# Changing a minibinder against a bacterial cold shock protein

The target is a bacterial cold shock protein of the CspA family.

Target sequence: MATGKVKWFNTQKGYGFIVNDDDSKEIFVHFKDVEGGANAIRENDNVEFNIEEGRKGLQATNVKKA

Starting binder: DFGFTEEELEREAREGLRKLSKISGEAGRIGIRALKLAEKLAKEKSKRRRKRLARRVKKLINKAERKIGNDEEAKVLIQPLMVYHAYLKN

Predicted structure:
Amino acid sequence: MATGKVKWFNTQKGYGFIVNDDDSKEIFVHFKDVEGGANAIRENDNVEFNIEEGRKGLQATNVKKA
Amino acid sequence: DFGFTEEELEREAREGLRKLSKISGEAGRIGIRALKLAEKLAKEKSKRRRKRLARRVKKLINKAERKIGNDEEAKVLIQPLMVYHAYLKN
């Protein structure tokens, strides 16, 4: 389980990026992977999440406000 | 899985940059350079060359972001390019 801060999240398009606290890398997040959906997180929120490596690289999953 | 096709992401990136160019010519030009380089990345098969291209695209996106500053409309317009780049670099 990782922690980070939402860089930005576009609620209309349903995606954004999280900056990982551990290495400052930007991790893609889709609203389907956000607990509570597209309106549950916003820019500068502190979040908890998992990092999954898929075919298209790293994505944040199980994202929720800390 | 990003929930979008590559073609959708490319189209959204191009449209966003077209609109960005109308409100910030400098940020728009930098973004278009980044998109052209991203199109080269999309066709590249070599893992090493893909990494180099992805870093160059990211540097141009960062440069465009600095020119955009706190312009909230412009910040939204460049977002599709950021997602397209993330989709491609992997």

All structures and binding outcomes described here were computed, and none was measured.

## 1. F4→Y/V83→F

In the starting binder, which served as the first baseline, loop residue F4 lay against the target's Y15 and H30. V83, on helix 4, touched target Y15 and F28.

Predicted affinity was far lower, and the variant could not be placed reliably on the target. Phenylalanine may have been too bulky for the space between the target's rings, although the added hydroxyl at position 4 could also have contributed.

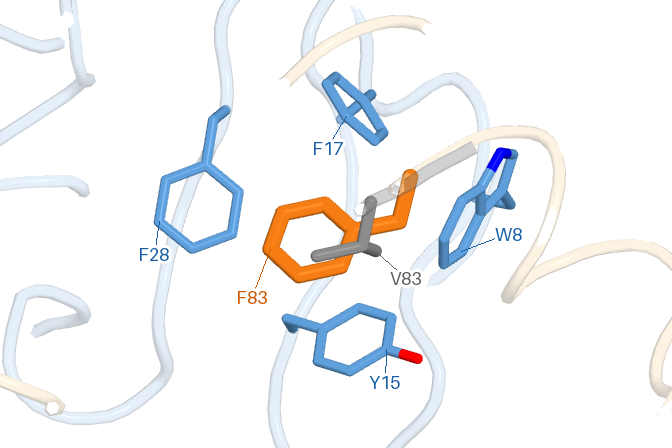
V83→F beside target W8, Y15, F17 and F28, with the old side chain in gray, the new one in orange and target residues in blue. Dashes in these pictures mark polar contacts in a single prediction; the text goes by what most predictions agree on, which may be fewer bonds.

## 2. D1→Q/G3→N/Q79→F/P80→M

In the binder's opening loop, D1 made a backbone hydrogen bond to target Q59, and G3 grazed target H30. On helix 4, Q79 rested on target W8 and hydrogen-bonded to N10, while P80 touched target K13.

Computed binding went down sharply, leaving no trustworthy complex to inspect. Phenylalanine cannot reproduce glutamine's hydrogen bond, which is one possible cause among the four changes.

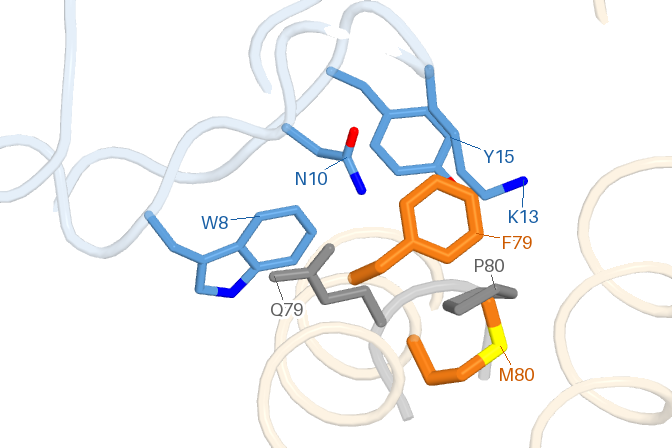
Q79→F/P80→M laid onto the baseline pose, near target W8, N10, K13 and Y15.

## 3. F2→M/F4→Y/V83→A/A86→M

All four binder positions faced aromatic residues. F2 touched target F28 and K56, F4 met Y15 and H30, V83 met Y15 and F28, and A86, on helix 4, sat against F17.

Predicted binding was reduced. M2 kept target F28 and added a backbone hydrogen bond to H30, but left K56. Y4 stayed on target Y15 and traded H30 for a hydrogen bond to the K13 backbone. A83 lost target F28, and M86 still reached only F17. The new hydrogen bonds apparently did not make up for thinner packing.

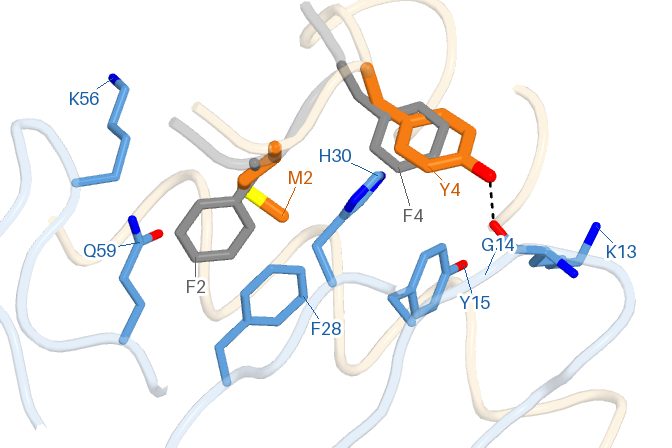
F2→M/F4→Y among target K13, Y15, F28, H30 and K56.

## 4. F4→W/K58→M/P80→E/N90→E

Binder F4 touched target Y15 and H30, and P80 touched K13. The binder's K58, on helix 3, formed a salt bridge with target E26 while lying near the positive K7. Its last residue, N90, leaned on target K56 and G57 and hydrogen-bonded to the K56 backbone.

This variant had much lower predicted affinity and no dependable binding pose. Removing the salt bridge or crowding the opening loop could have mattered, but the causes cannot be separated.

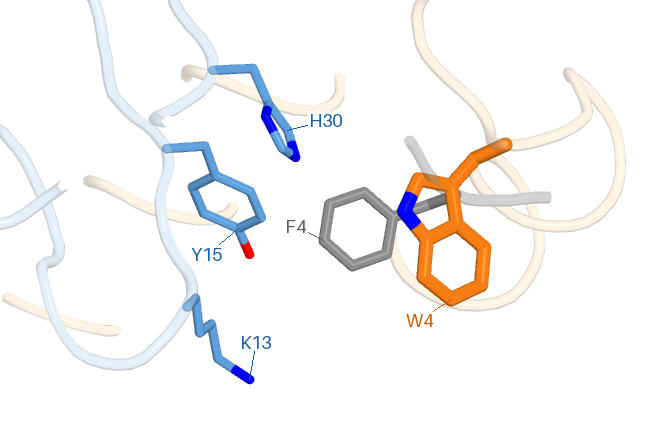
F4→W laid onto the baseline pose, beside target K13, Y15 and H30.

## 5. F4→P/V83→I

The binder's F4 and V83 shared the target's Y15, with F4 also reaching H30 and V83 reaching F28.

Predicted binding was greatly reduced, and the binder's placement became uncertain. Isoleucine adds just one carbon, whereas proline removes an aromatic ring and restricts the backbone. That makes the loop change a plausible culprit, though it was not tested alone.

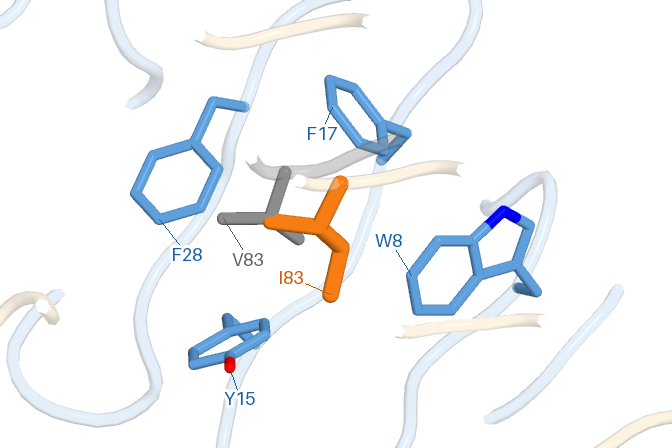
V83→I with target W8, Y15, F17 and F28.

## 6. D1→T/Q79→E

Binder D1 had a backbone hydrogen bond to target Q59. Binder Q79 lay on target W8 and hydrogen-bonded to N10.

Computed binding went down. T1 and E79 retained all of these interactions, so the contacts do not explain the loss. Glutamate has nearly the shape of glutamine, but its charge may have been more costly to shield from water beside a tryptophan.

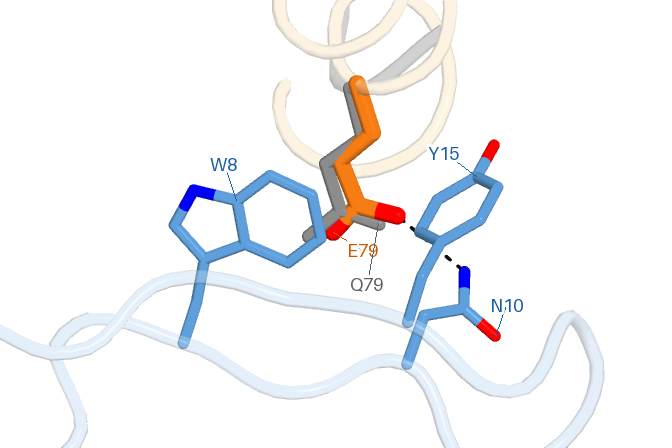
Q79→E next to target W8, N10 and Y15.

## 7. P80→L/N90→Y

On helix 4, P80 met the target's K13. At the binder's tail, N90 nestled against target K56 and G57, with a hydrogen bond to the K56 backbone.

Predicted affinity was much lower, and no convincing complex emerged. Both replacements are larger and may have fitted poorly. In particular, tyrosine carries its polar group much farther out than asparagine, which could have broken the tail's hydrogen bond.

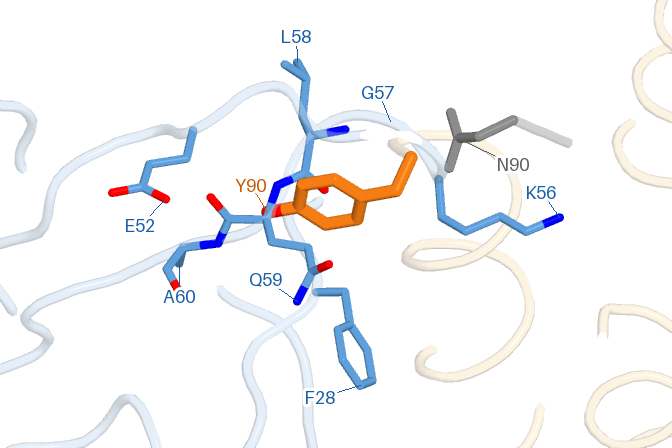
N90→Y laid onto the baseline pose, near target F28, K56, G57, L58 and Q59.

## 8. P80→V/V83→M

These binder residues sat about a turn apart on helix 4, P80 against target K13 and V83 against target Y15 and F28.

Computed binding went down steeply. Without a reliable pose, the new contacts were unknown. A long methionine may have overfilled the valine's site, or replacing proline may have altered the local shape of the helix.

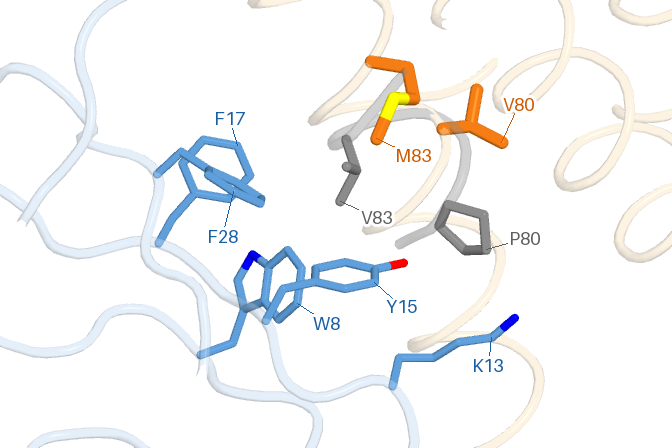
P80→V/V83→M facing target W8, K13, Y15, F17 and F28.

## 9. F2→W/E65→Q

F2, in the binder's opening loop, lay against target F28 and K56. E65, on helix 3, only brushed target K7.

Predicted binding was essentially unchanged, and the starting design remained the baseline. W2 kept both partners and reached target Q59, while Q65 made no lasting contact. Elsewhere, binder V83 gained target W8 and Y87 gained a backbone hydrogen bond to target K56, but binder K58 lost its salt bridge to E26. Position 2 seemed to have room for a larger ring, although gains and losses may have cancelled.

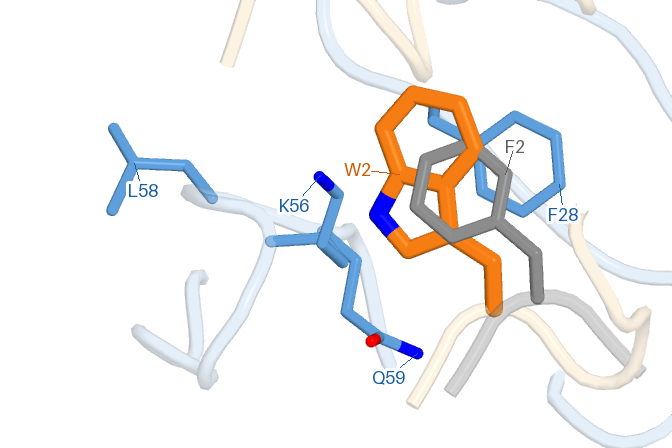
F2→W beside target F28, K56, L58 and Q59.

## 10. M82→E/V83→I

Of these neighbors on helix 4, M82 rested on the target's W8 and V83 on its Y15 and F28.

The result was lower predicted affinity, despite added contacts. I83 spanned target W8, Y15, F17 and F28. E82 stayed against target W8, hydrogen-bonded to it and formed a salt bridge with K7, but also sat near the negative E26. Repulsion and partial burial of the new charge may have outweighed the gains, or isoleucine may have fitted too tightly.

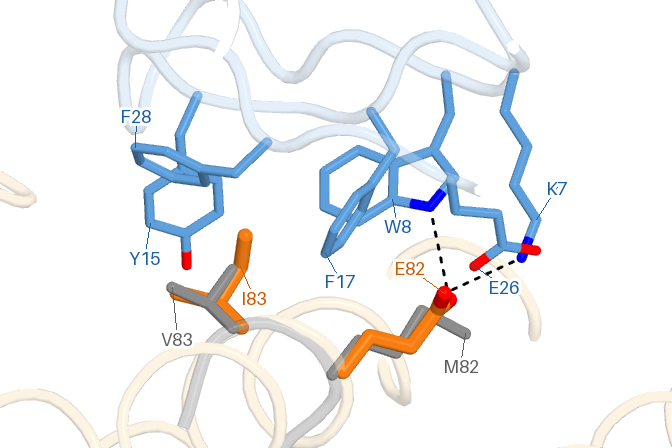
M82→E/V83→I with target K7, W8, Y15, F17, E26 and F28.

## 11. P80→D/V83→I

In the baseline, binder P80 leaned on target K13, while V83 touched target Y15 and F28.

Predicted binding was reduced. D80 added a salt bridge with target K13 and a hydrogen bond to Y15, and I83 again reached W8, Y15, F17 and F28. These contacts offer no clear reason for the decline. Every variant containing I83 had fared worse, suggesting that valine fitted better, though isoleucine always came with another change.

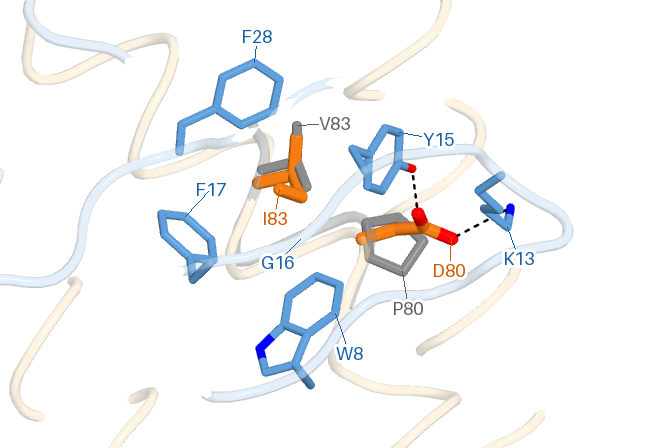
P80→D/V83→I against target W8, K13, Y15, F17 and F28.

## 12. D1→S/F4→I/Q79→A/Y87→Q

In the opening loop, D1 made its backbone hydrogen bond to target Q59, and F4 touched Y15 and H30. On helix 4, Q79 engaged target W8 and N10, and Y87 lay along target K56.

Computed binding went far down, and the variant found no well-defined position on the target. Alanine cannot make Q79's side-chain hydrogen bond, and isoleucine lacks F4's flat face, so several parts of the interface may have weakened together.

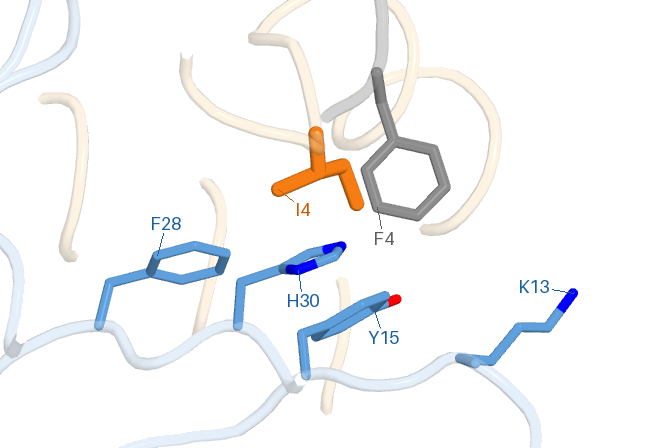
F4→I near target K13, Y15, F28 and H30.

## 13. D1→T/F2→L/K58→N/N90→T

Binder D1 contacted target Q59, and F2 touched F28 and K56. Binder K58 paired with target E26, while N90 held the target loop at K56 and G57.

Predicted affinity came out far lower, with the complex too uncertain to interpret. Losing an aromatic ring and a salt bridge while shortening the tail's polar side chain may have removed too much support at once.

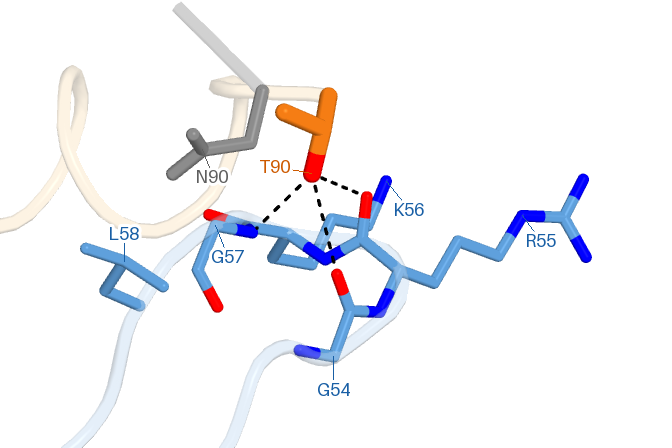
N90→T beside target G54, R55, K56, G57 and L58.

## 14. E39→L/A86→W

E39, on the binder's helix 2, had no persistent contact with the target. A86, on helix 4, presented only a methyl group to target F17.

Predicted binding was greatly improved, and this variant became the baseline. W86 reached across target F17, F28 and K56, while L39 stayed out of the interface.

Other contacts shifted too. Binder D1 exchanged its hydrogen bond to target Q59 for a salt bridge with R55, and F2 traded target K56 for H30. Binder F4 gained target F28 as V83 lost it.

Tryptophan was the likelier source of the gain, since its broad ring can cover exposed phenylalanines and the hydrocarbon part of a lysine. An effect of L39 on the binder's fold cannot be excluded.

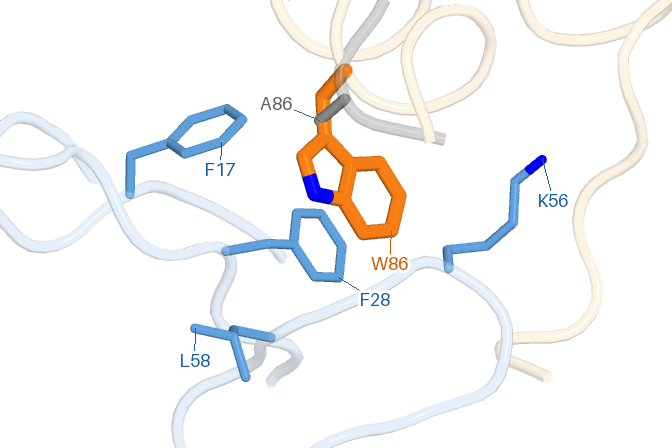
A86→W with target F17, F28, K56 and L58.

## 15. K58→D/E65→Q

In the new baseline, both helix 3 residues formed salt bridges, K58 with target E26 and E65 with target K7. Binder K58 also lay close to the like charge of K7.

Computed binding went down. Neither D58 nor Q65 kept a stable contact with the target. The paired charges were probably worth more than any relief from separating the two lysines.

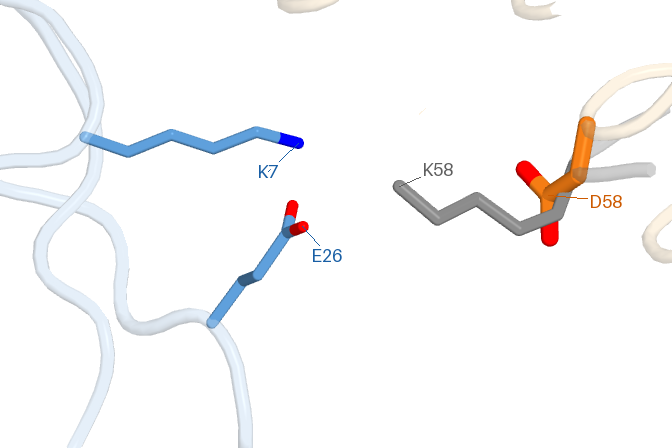
K58→D opposite target K7 and E26.

## 16. F4→W/W86→D

Binder F4 now rested on target Y15 and F28, while W86 covered target F17, F28 and K56.

Predicted affinity was lower than the baseline's. W4 touched target Y15 and H30, and D86 retained only F17. Binder V83 also lost target W8, and Y87 lost its backbone hydrogen bond to K56. A short, charged aspartate was probably a poor cover for this aromatic surface, though the loop change may have shared the blame.

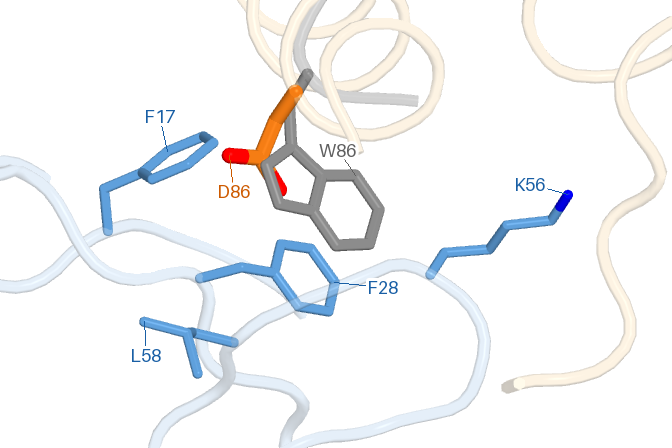
W86→D beside target F17, F28, K56 and L58.

## 17. D1→Y/W86→L

Binder D1 formed a salt bridge with target R55, and W86 lay across target F17, F28 and K56.

Predicted binding was strongly reduced. Y1 settled against target K56 without the salt bridge, and L86 kept both phenylalanines but not K56. Binder F4 lost target F28, and V83 lost W8. Leucine should suit this surface better than aspartate, so the larger drop here hints that losing D1 mattered as well.

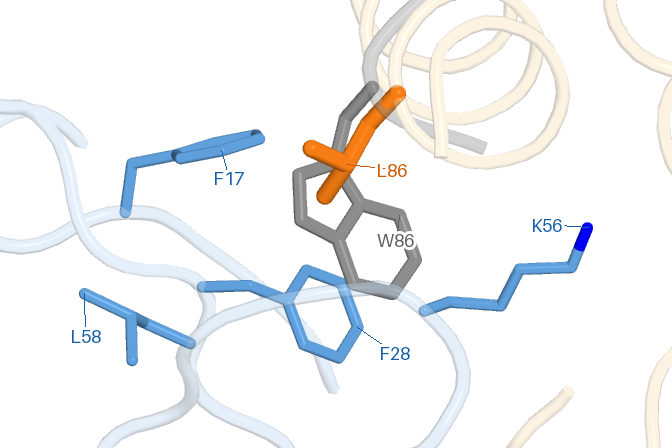
W86→L facing target F17, F28, K56 and L58.

## 18. D1→K/M82→R

The baseline's D1 was paired with target R55, and its M82 lay on target W8.

Computed binding went down by a large margin. K1 merely skimmed target K32, while R82 left W8 and sat near the positive K7. Each change replaced a favorable contact with a positive charge near basic target residues, a likely reason for the loss.

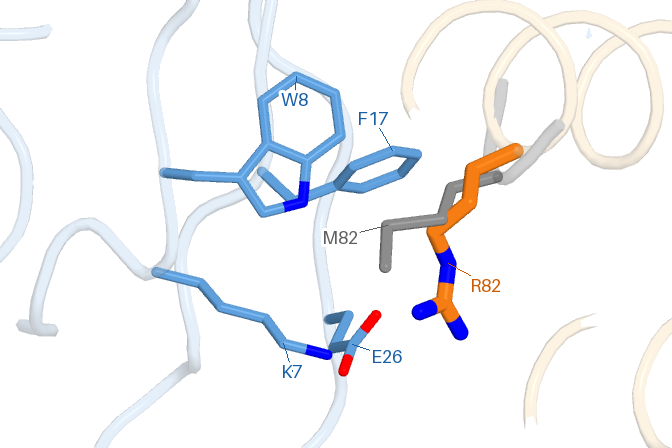
M82→R near target K7, W8, F17 and E26.

## 19. A27→Q/I32→K/Y87→A/N90→Q

A27 and I32, on the binder's helix 2, had no lasting target contacts. Binder Y87 and N90 both touched target K56 and made hydrogen bonds to it involving backbone atoms.

Predicted affinity was higher, and all four changes were kept. A87 still touched target K56, though without the hydrogen bond. Q90 lay against both R55 and K56 and hydrogen-bonded to their backbones. Binder W86 gained target G57 and a hydrogen bond to the L58 backbone, and V83 regained F28.

The longer glutamine and smaller alanine may have let the end of helix 4 fit the target loop more closely. Binder Q27 and K32 stayed out of the interface but could have contributed indirectly.

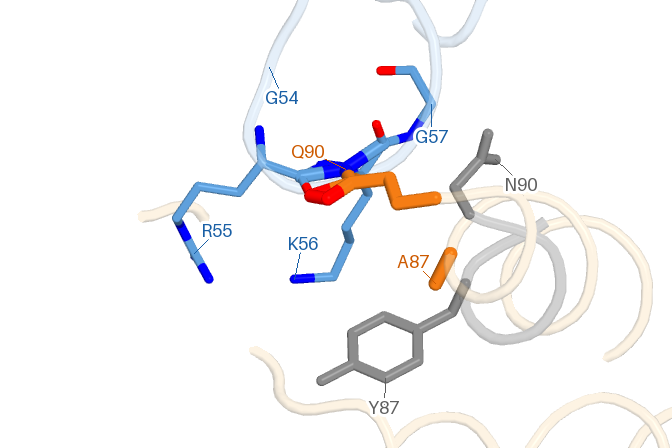
Y87→A/N90→Q along target G54, R55, K56 and G57.

## What this target wants from a binder

Variant 19 was the best design overall, carrying A27→Q/I32→K/E39→L/A86→W/Y87→A/N90→Q. Its predicted affinity was far higher than that of the starting binder.

Final sequence: DFGFTEEELEREAREGLRKLSKISGEQGRIGKRALKLALKLAKEKSKRRRKRLARRVKKLINKAERKIGNDEEAKVLIQPLMVYHWALKQ

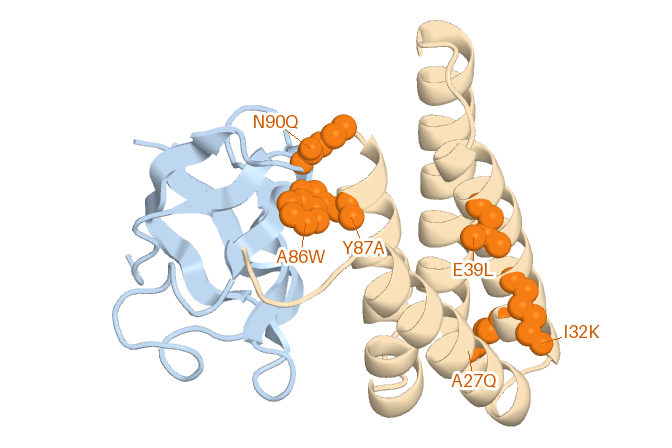
The final complex, with the target in pale blue, the binder in pale orange and side chains that differ from the start as orange spheres.

The predictions favor covering the target's aromatic surface of W8, Y15, F17 and F28 with well-fitted hydrophobic side chains. On binder helix 4, that meant a broad tryptophan at 86, a compact valine at 83 and methionine at 82, with a neutral glutamine at 79 bonding to target N10. The opening loop supplied aromatic rings at 2 and 4, and position 2 appeared to tolerate tryptophan.

Around that core, the predictions favor complementary charges: binder E12, K58, E65 and K75 paired with target K13, E26, K7 and E43, respectively. Beside the target's R55 and K56, they favor a small residue at binder position 87 together with a glutamine at 90 that reaches the backbone.

The predictions argue against adding charges at binder positions 79, 82 or 86, resizing V83, or removing the helix 3 salt bridges. Variants replacing D1, F4 or P80 also always fared worse, although D1 and P80 were not among the final contacts. Because changes always came in groups, each of these preferences is an inference. Extra contacts alone were a poor guide, as several variants gained hydrogen bonds or salt bridges while their computed binding went down.